Designing a minibinder against oxygen-insensitive NAD(P)H nitroreductase

The target is a bacterial oxygen-insensitive NAD(P)H nitroreductase.

Target sequence: MKTISEAMNWRYSTKDFDPNKKISTEDFEQLKDILHLQASSINIQPWHYIIADDDAGKARIAKGAIDVFEMNKNKILDCSHVVLFCTRVHADDEYLQTLLEQEDKDGRFQDEDQKQQMHEGRKFFLGLHRFNMLDEAHWMSKQVYLSMGALLLGAAQLGIDAVPMEGLVTEKIDEEFGLCEKGYTTIGAVSLGYRSDEDYNADLPKSRLPQQTIFSKA

Starting binder sequence: SPYRAIVDRLSRQIASLRPQIDRVKRRRAAGDEGASAELKALYDEQYRALEAHYDNRQSLLADEWAAR

Backbone model:
Amino acid sequence: MKTISEAMNWRYSTKDFDPNKKISTEDFEQLKDILHLQASSINIQPWHYIIADDDAGKARIAKGAIDVFEMNKNKILDCSHVVLFCTRVHADDEYLQTLLEQEDKDGRFQDEDQKQQMHEGRKFFLGLHRFNMLDEAHWMSKQVYLSMGALLLGAAQLGIDAVPMEGLVTEKIDEEFGLCEKGYTTIGAVSLGYRSDEDYNADLPKSRLPQQTIFSKA
Amino acid sequence: SPYRAIVDRLSRQIASLRPQIDRVKRRRAAGDEGASAELKALYDEQYRALEAHYDNRQSLLADEWAAR
């Protein structure tokens, strides 16, 4: 397994996957653990993931790789696994109760007062986004992006190539999977697999702003 | 929801760009030297419309779900 620095230097945005190389079941289960155990604000967990590992499933996701985003089509079709990242757009009372009951079952509360305090606190913080900042859906999308970032690092530590893609016509994907009827919408995808010998981006040097430009000491 | 009218307008704009892009692509394939600049301009317009559509559609979906 690569160290963090080794993984970050090794990985790049994969442009061309070898369609004959597949991620092992054992490795992909570890990647799913990253997505499942991800942190989120107030434990809101707004994510939904659709996984495609065969040609039929990838073709369904590739319906979004059209228009100006057509360059993303082959990344979807040729990789081992595509993870479609979806977000809940509204955290209704039923959903909040589901979170609370799961937390109770898992032993998070010593008594009913603690349980009620968590529920009231979560509703208050959600209310700030829903009613004051008017950004509930966008705020939940930010939580899903945390899981996407963690997936890229975890894949790299296992020697798995990955590319995140926001350039998709998300309405087409939402229609294909009936996501809006379930309270979700697509925000992006990650293609996972192994680079082909033809991937020109594998040989390019990384380019980043100098560290003194992006770090400051408090 | 005020977002419905915005999303519908952007959907029509995006749809109208597709045949224009297809025509300019064919002109480029046929060797028309001006087609590449025209195609870039159409893709820039399409990208901006798609970004606006995505952003406003998230707000629309939140409104529609909240109304259930």

Every structure and binding outcome here is a computational prediction, and none comes from an experiment.

Q: Could p.Arg18Trp + p.Asp55Asn cost the binder some of its grip on the target?

A: Yes, the predicted grip loosens drastically. In the starting design, our baseline, Arg18 forms a salt bridge with target Asp67, and Asp55 hydrogen-bonds to target His138. Both changes remove a charge, but the mutant cannot be placed reliably on the target, and neither can be blamed alone. The baseline stays.

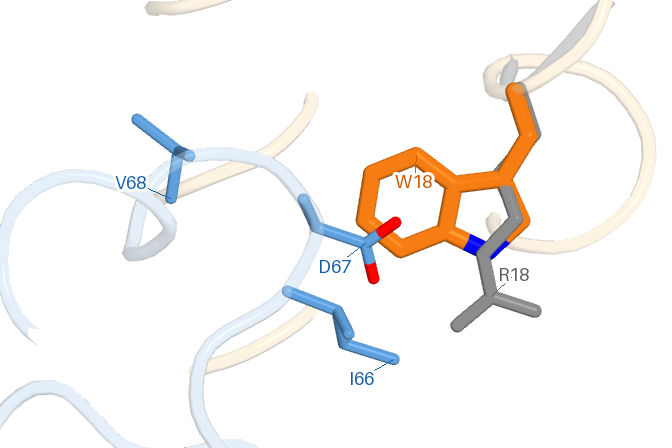
Binder change p.Arg18Trp is overlaid on the baseline pose near target Ile66, Asp67 and Val68, with the old side chain gray, the new one orange and target residues blue. Dashes in these pictures mark polar contacts in a single prediction; a bond that most other predictions lack is treated as absent in the text.

Q: Does p.Tyr54Gln + p.Leu61Phe give the target a stronger partner than the baseline?

A: No, a far weaker one is predicted, with no dependable bound structure. Binder Tyr54 originally rests against target Thr170, while Leu61 nestles among target Val89, Cys180 and Thr185. A rigid phenylalanine ring may crowd that niche, though the loss of tyrosine could also contribute. Neither change is kept.

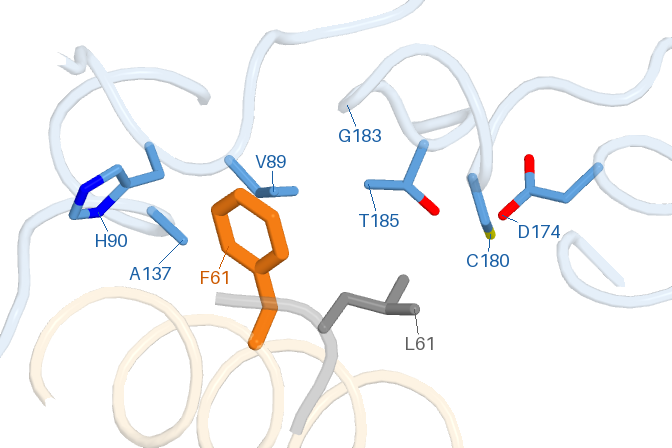
Change p.Leu61Phe is overlaid on the baseline pose among target Val89, Cys180 and Thr185.

Q: How about p.Asp55Tyr + p.Gln58Leu: good idea or bad idea for binding?

A: Good idea, predicted affinity rises. Both old residues, on the binder's second helix, hydrogen-bond to target His138, and Gln58 also bonds to target Ser141. Now Tyr55 lies against His138 and makes a backbone hydrogen bond with it, while Leu58 covers target Ala137 and His138. Binder Ser59 gains a hydrogen bond to the same histidine.

Burying this patch more fully probably outweighs the losses elsewhere, which include the salt bridge from binder Lys25 to target Glu70. This mutant becomes the baseline.

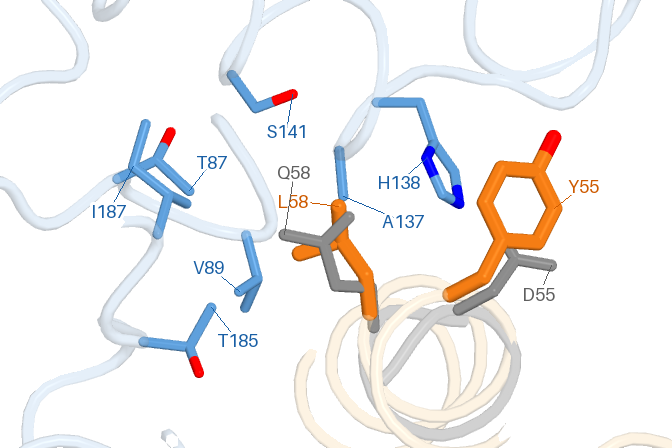
Changes p.Asp55Tyr + p.Gln58Leu appear beside target Ala137, His138 and Ser141.

Q: Could p.Ala66Leu weaken the binder's hold?

A: Yes, the computed hold weakens sharply. Ala66, near the binder's C-terminus, sits against target His90. Leucine may be too large for a space that suits a methyl group, although no trustworthy pose emerges to confirm this. Alanine stays.

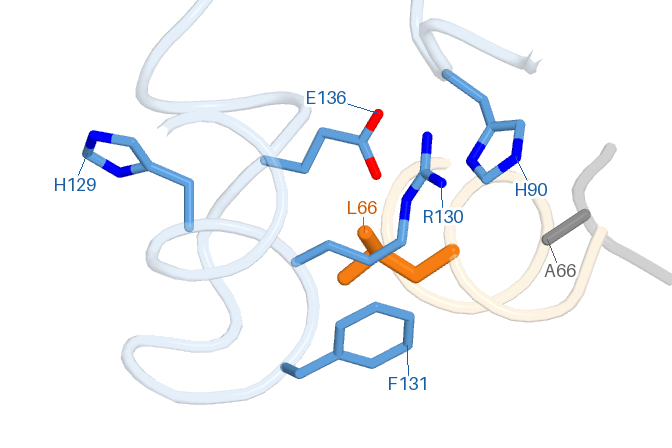
Change p.Ala66Leu is superimposed on the baseline pose near target His90, Arg130 and Glu136.

Q: Would p.His53Asn + p.Tyr55His make the binder a stronger partner?

A: No, a much weaker one is expected. In the baseline, His53 leans on target Glu171 and Tyr55 on target His138. The smaller replacements may cover these residues less well, but the mutant's position is too uncertain to tell. Both are dropped.

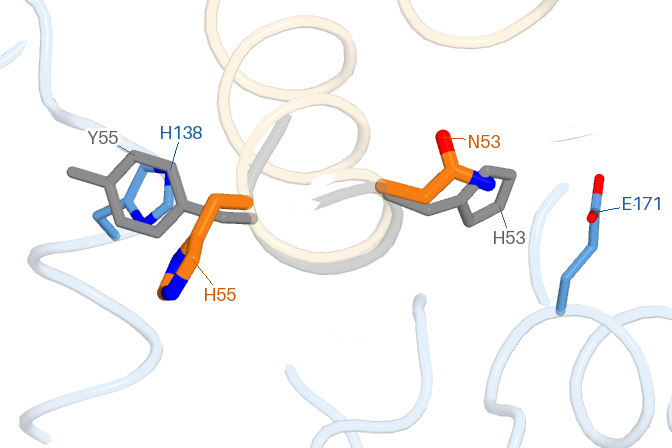
Changes p.His53Asn + p.Tyr55His are laid onto the baseline pose beside target His138 and Glu171.

Q: And p.Leu58Ala + p.Leu61Ala: good idea or bad?

A: Bad idea; predicted binding drops steeply, and no convincing complex forms. Binder Leu58 contacts target Ala137 and His138, and Leu61, one helical turn along, contacts target Val89, Cys180 and Thr185. Trimming both to methyl groups likely hollows out a hydrophobic stretch of the interface. The leucines remain.

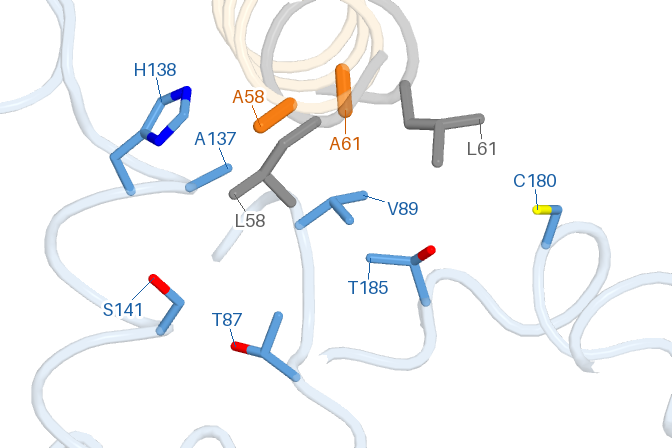
Changes p.Leu58Ala + p.Leu61Ala are overlaid on the baseline pose near target Val89, Ala137, His138 and Cys180.

Q: Might p.Arg57Ala + p.Ala62Phe cost the binder some grip?

A: Yes, the modelled grip loosens greatly, leaving the pose unresolved. Binder Arg57 forms salt bridges with target Glu171 and Asp174 and a hydrogen bond with target Thr185, none of which an alanine side chain can supply. Binder Ala62 touches target Val89, where phenylalanine may not fit. Either could explain the loss, and the baseline stands.

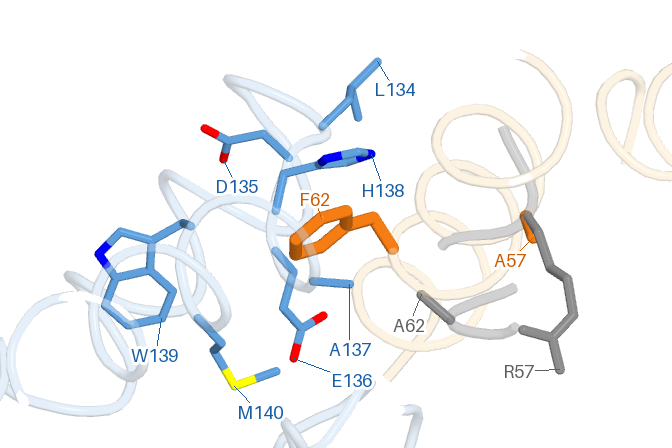
Changes p.Arg57Ala + p.Ala62Phe are superimposed on the baseline pose, with target residues Leu134 through Met140 drawn.

Q: Could you check whether p.Tyr47Phe + p.Ala62Ser gives the target a stronger partner?

A: Yes, a stronger partner is predicted. Binder Phe47 keeps tyrosine's contacts with target Val68 and Phe69, a nonpolar pair with little use for a hydroxyl. Binder Ser62 still touches target Val89 and adds a hydrogen bond to its backbone. Binder Arg18 and Tyr43 also settle back against target Asp67 and Val68, respectively. The new bond plausibly helps, but the two changes cannot be separated. Both enter the baseline.

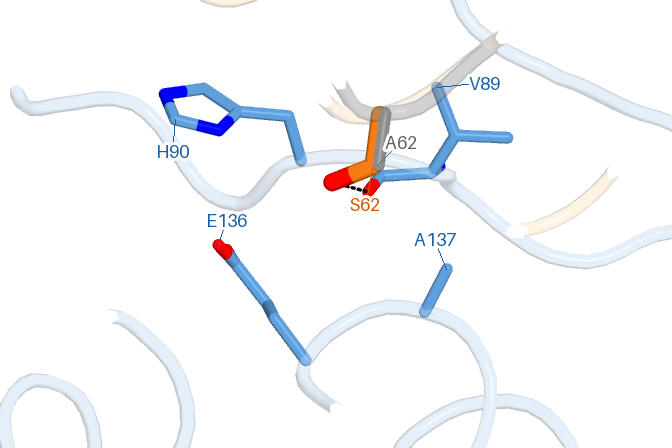
Change p.Ala62Ser appears with target Val89, His90, Glu136 and Ala137.

Q: Is p.Tyr55Gly + p.Trp65Glu a good or bad idea for binding?

A: Bad idea; computed binding falls a long way, with no reliable placement. Binder Trp65 spreads across target Val89, His90, Glu181, Lys182 and Gly183, and hydrogen-bonds to target Asp92. Glutamate would replace that broad ring with a negative charge near acidic residues. Glycine, meanwhile, removes the ring lying on target His138 and may destabilize the binder's helix. Neither is retained.

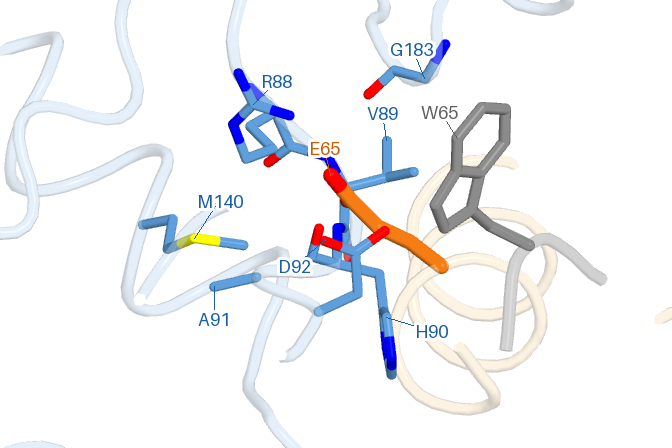
Change p.Trp65Glu is laid onto the baseline pose near target Val89, His90, Asp92 and Gly183.

Q: Could p.His53Tyr + p.Arg57Trp loosen the binder's grip?

A: Yes, severely, according to the prediction. Binder His53 hydrogen-bonds to target Glu171, while Arg57 pairs with target Asp174 and bonds to target Thr185. Two bulky, neutral rings seem poorly suited to this acidic patch, though their own contacts cannot be established. The baseline is unchanged.

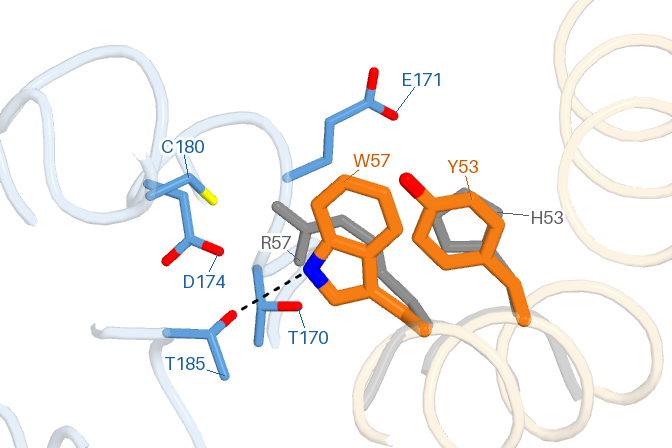
Changes p.His53Tyr + p.Arg57Trp appear near target Glu171, Asp174 and Thr185.

Q: Does p.Arg57Asp offer the target a stronger partner?

A: No, a far weaker one is predicted, without a credible pose. Aspartate is shorter than arginine and would face target Glu171 and Asp174 with a like charge. This single change shows that binder Arg57 matters in its own right, probably through both reach and positive charge. Arginine stays.

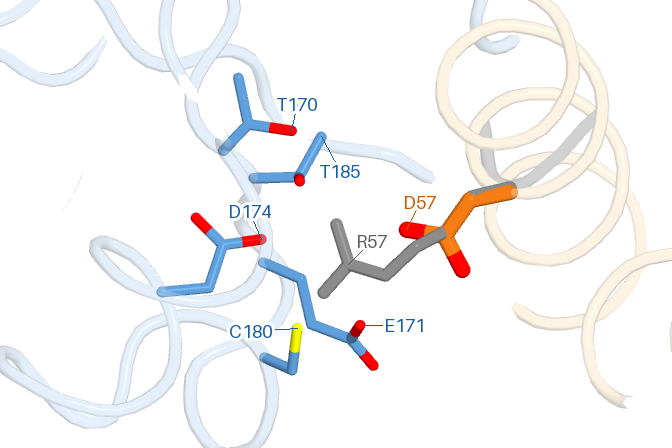
Change p.Arg57Asp is overlaid on the baseline pose beside target Glu171, Asp174 and Thr185.

Q: What about p.Tyr54Thr: good idea or bad?

A: Neither, really. Predicted binding holds about steady. Binder Tyr54 rests on target Thr170 and Ile187, whereas threonine only grazes Thr170. Binder Arg18 also eases away from target Asp67 and Lys172. The ring appears dispensable, which casts more suspicion on p.Leu61Phe in the earlier pair without proving it responsible. The baseline keeps tyrosine.

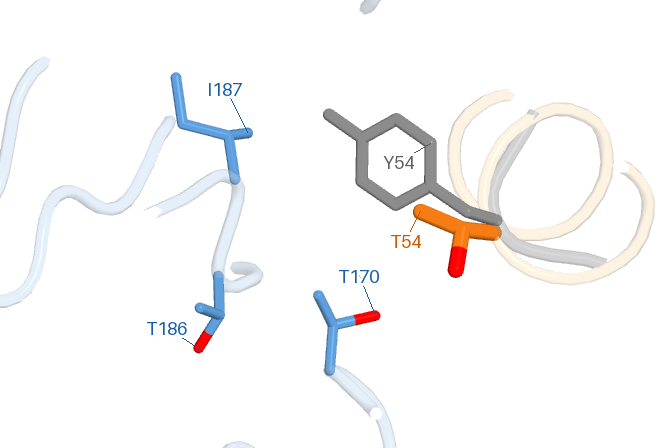
Change p.Tyr54Thr appears beside target Thr170, Thr186 and Ile187.

Q: Could p.Ile14Arg cost the binder some of its hold?

A: Yes, the modelled hold loosens. Ile14, on the binder's first helix, only brushes target Asp67. Arginine gains a salt bridge with target Glu171, but Asp67 loses its packing with binder Arg18 and its hydrogen bond with binder Gln46. The new ion pair seems not to repay the disturbance around it, and isoleucine stays.

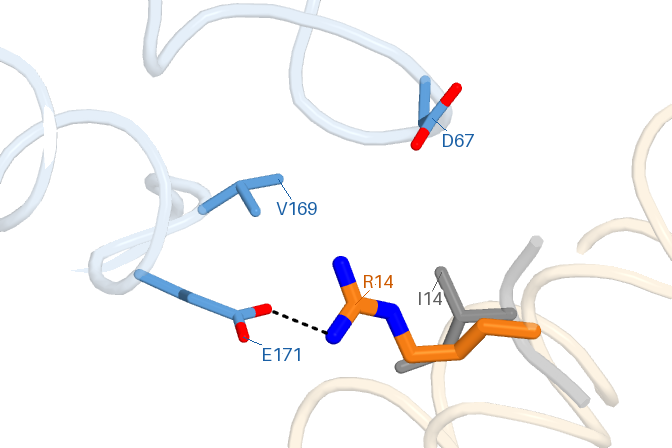
Change p.Ile14Arg appears with target Asp67, Val169 and Glu171.

Q: Would p.Tyr55Met make a stronger partner than the baseline?

A: No, a weaker one is expected. Methionine keeps both the packing and the backbone hydrogen bond with target His138, so the contacts do not explain the decline. A flat aromatic ring may simply suit histidine better than a flexible chain does. The binder retains Tyr55.

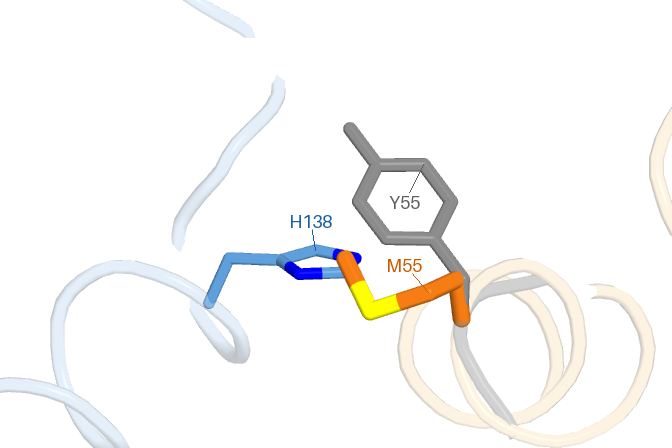
Change p.Tyr55Met appears next to target His138.

Q: Now p.Tyr43Gln: good idea or bad idea for binding?

A: Good idea, computed affinity rises. Glutamine sits against target Val68, as tyrosine does. Nearby, binder Gln46 trades a hydrogen bond to the Val68 backbone for packing against that residue. A slimmer side chain may let the helix settle better, though these small shifts give no firm explanation. This mutant becomes the baseline.

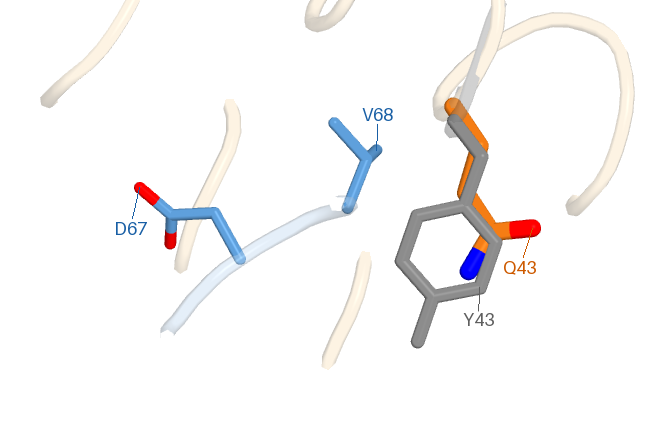
Change p.Tyr43Gln appears beside target Asp67 and Val68.

Q: Might p.Tyr54Lys + p.Leu58His weaken the grip?

A: No, the predicted grip stays much as before. Binder Lys54 keeps contact with target Thr170, loses target Ile187 and hydrogen-bonds to the target backbone at Glu166 and Leu168. Binder His58 stays on target His138 and exchanges target Ala137 for Thr185. Binder Gln46 regains its bond to the backbone of target Val68. Polar gains may offset lost hydrophobic contact, and the baseline stands.

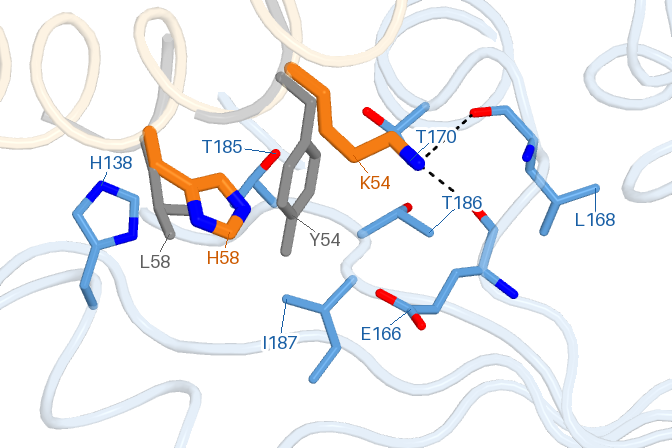
Changes p.Tyr54Lys + p.Leu58His appear among target His138, Glu166, Leu168, Thr170 and Thr185.

The best design overall carries p.Tyr43Gln + p.Tyr47Phe + p.Asp55Tyr + p.Gln58Leu + p.Ala62Ser. It is predicted to bind far better than the starting design, with a confidently modelled interface.

Final binder sequence: SPYRAIVDRLSRQIASLRPQIDRVKRRRAAGDEGASAELKALQDEQFRALEAHYYNRLSLLSDEWAAR

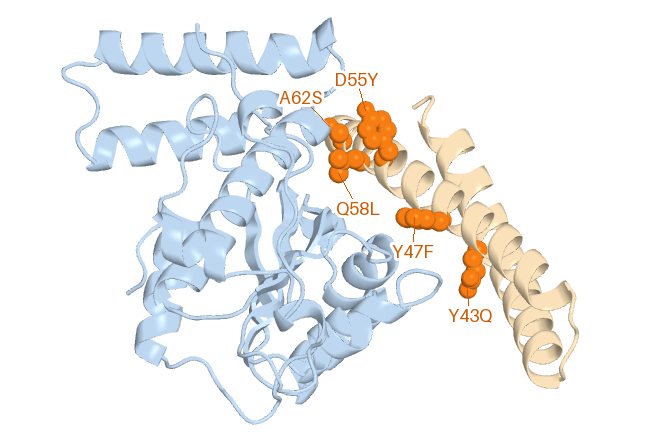
The whole final complex shows the target in pale blue and the binder in pale orange, with side chains that differ from the start as orange spheres.

The predictions favor a binder whose second helix matches a series of distinct target patches. The clearest preferences are a long, positive side chain at binder position 57, facing target Glu171 and Asp174, tyrosine at 55 against target His138, and a small residue at 66 beside target His90.

Paired changes give less direct support for leucines at binder positions 58 and 61, histidine at 53, a broad tryptophan at 65, phenylalanine at 47 against target Val68 and Phe69, and a small hydrogen-bonding residue at 62 beside target Val89. Glutamine is favored over tyrosine at binder position 43. Position 54 is more forgiving, accepting threonine, or lysine together with histidine at 58.

The predictions discourage reversing the charge at binder position 57, enlarging 66, stripping large side chains from the contact face, and adding a salt bridge from 14 at the expense of existing contacts with target Asp67.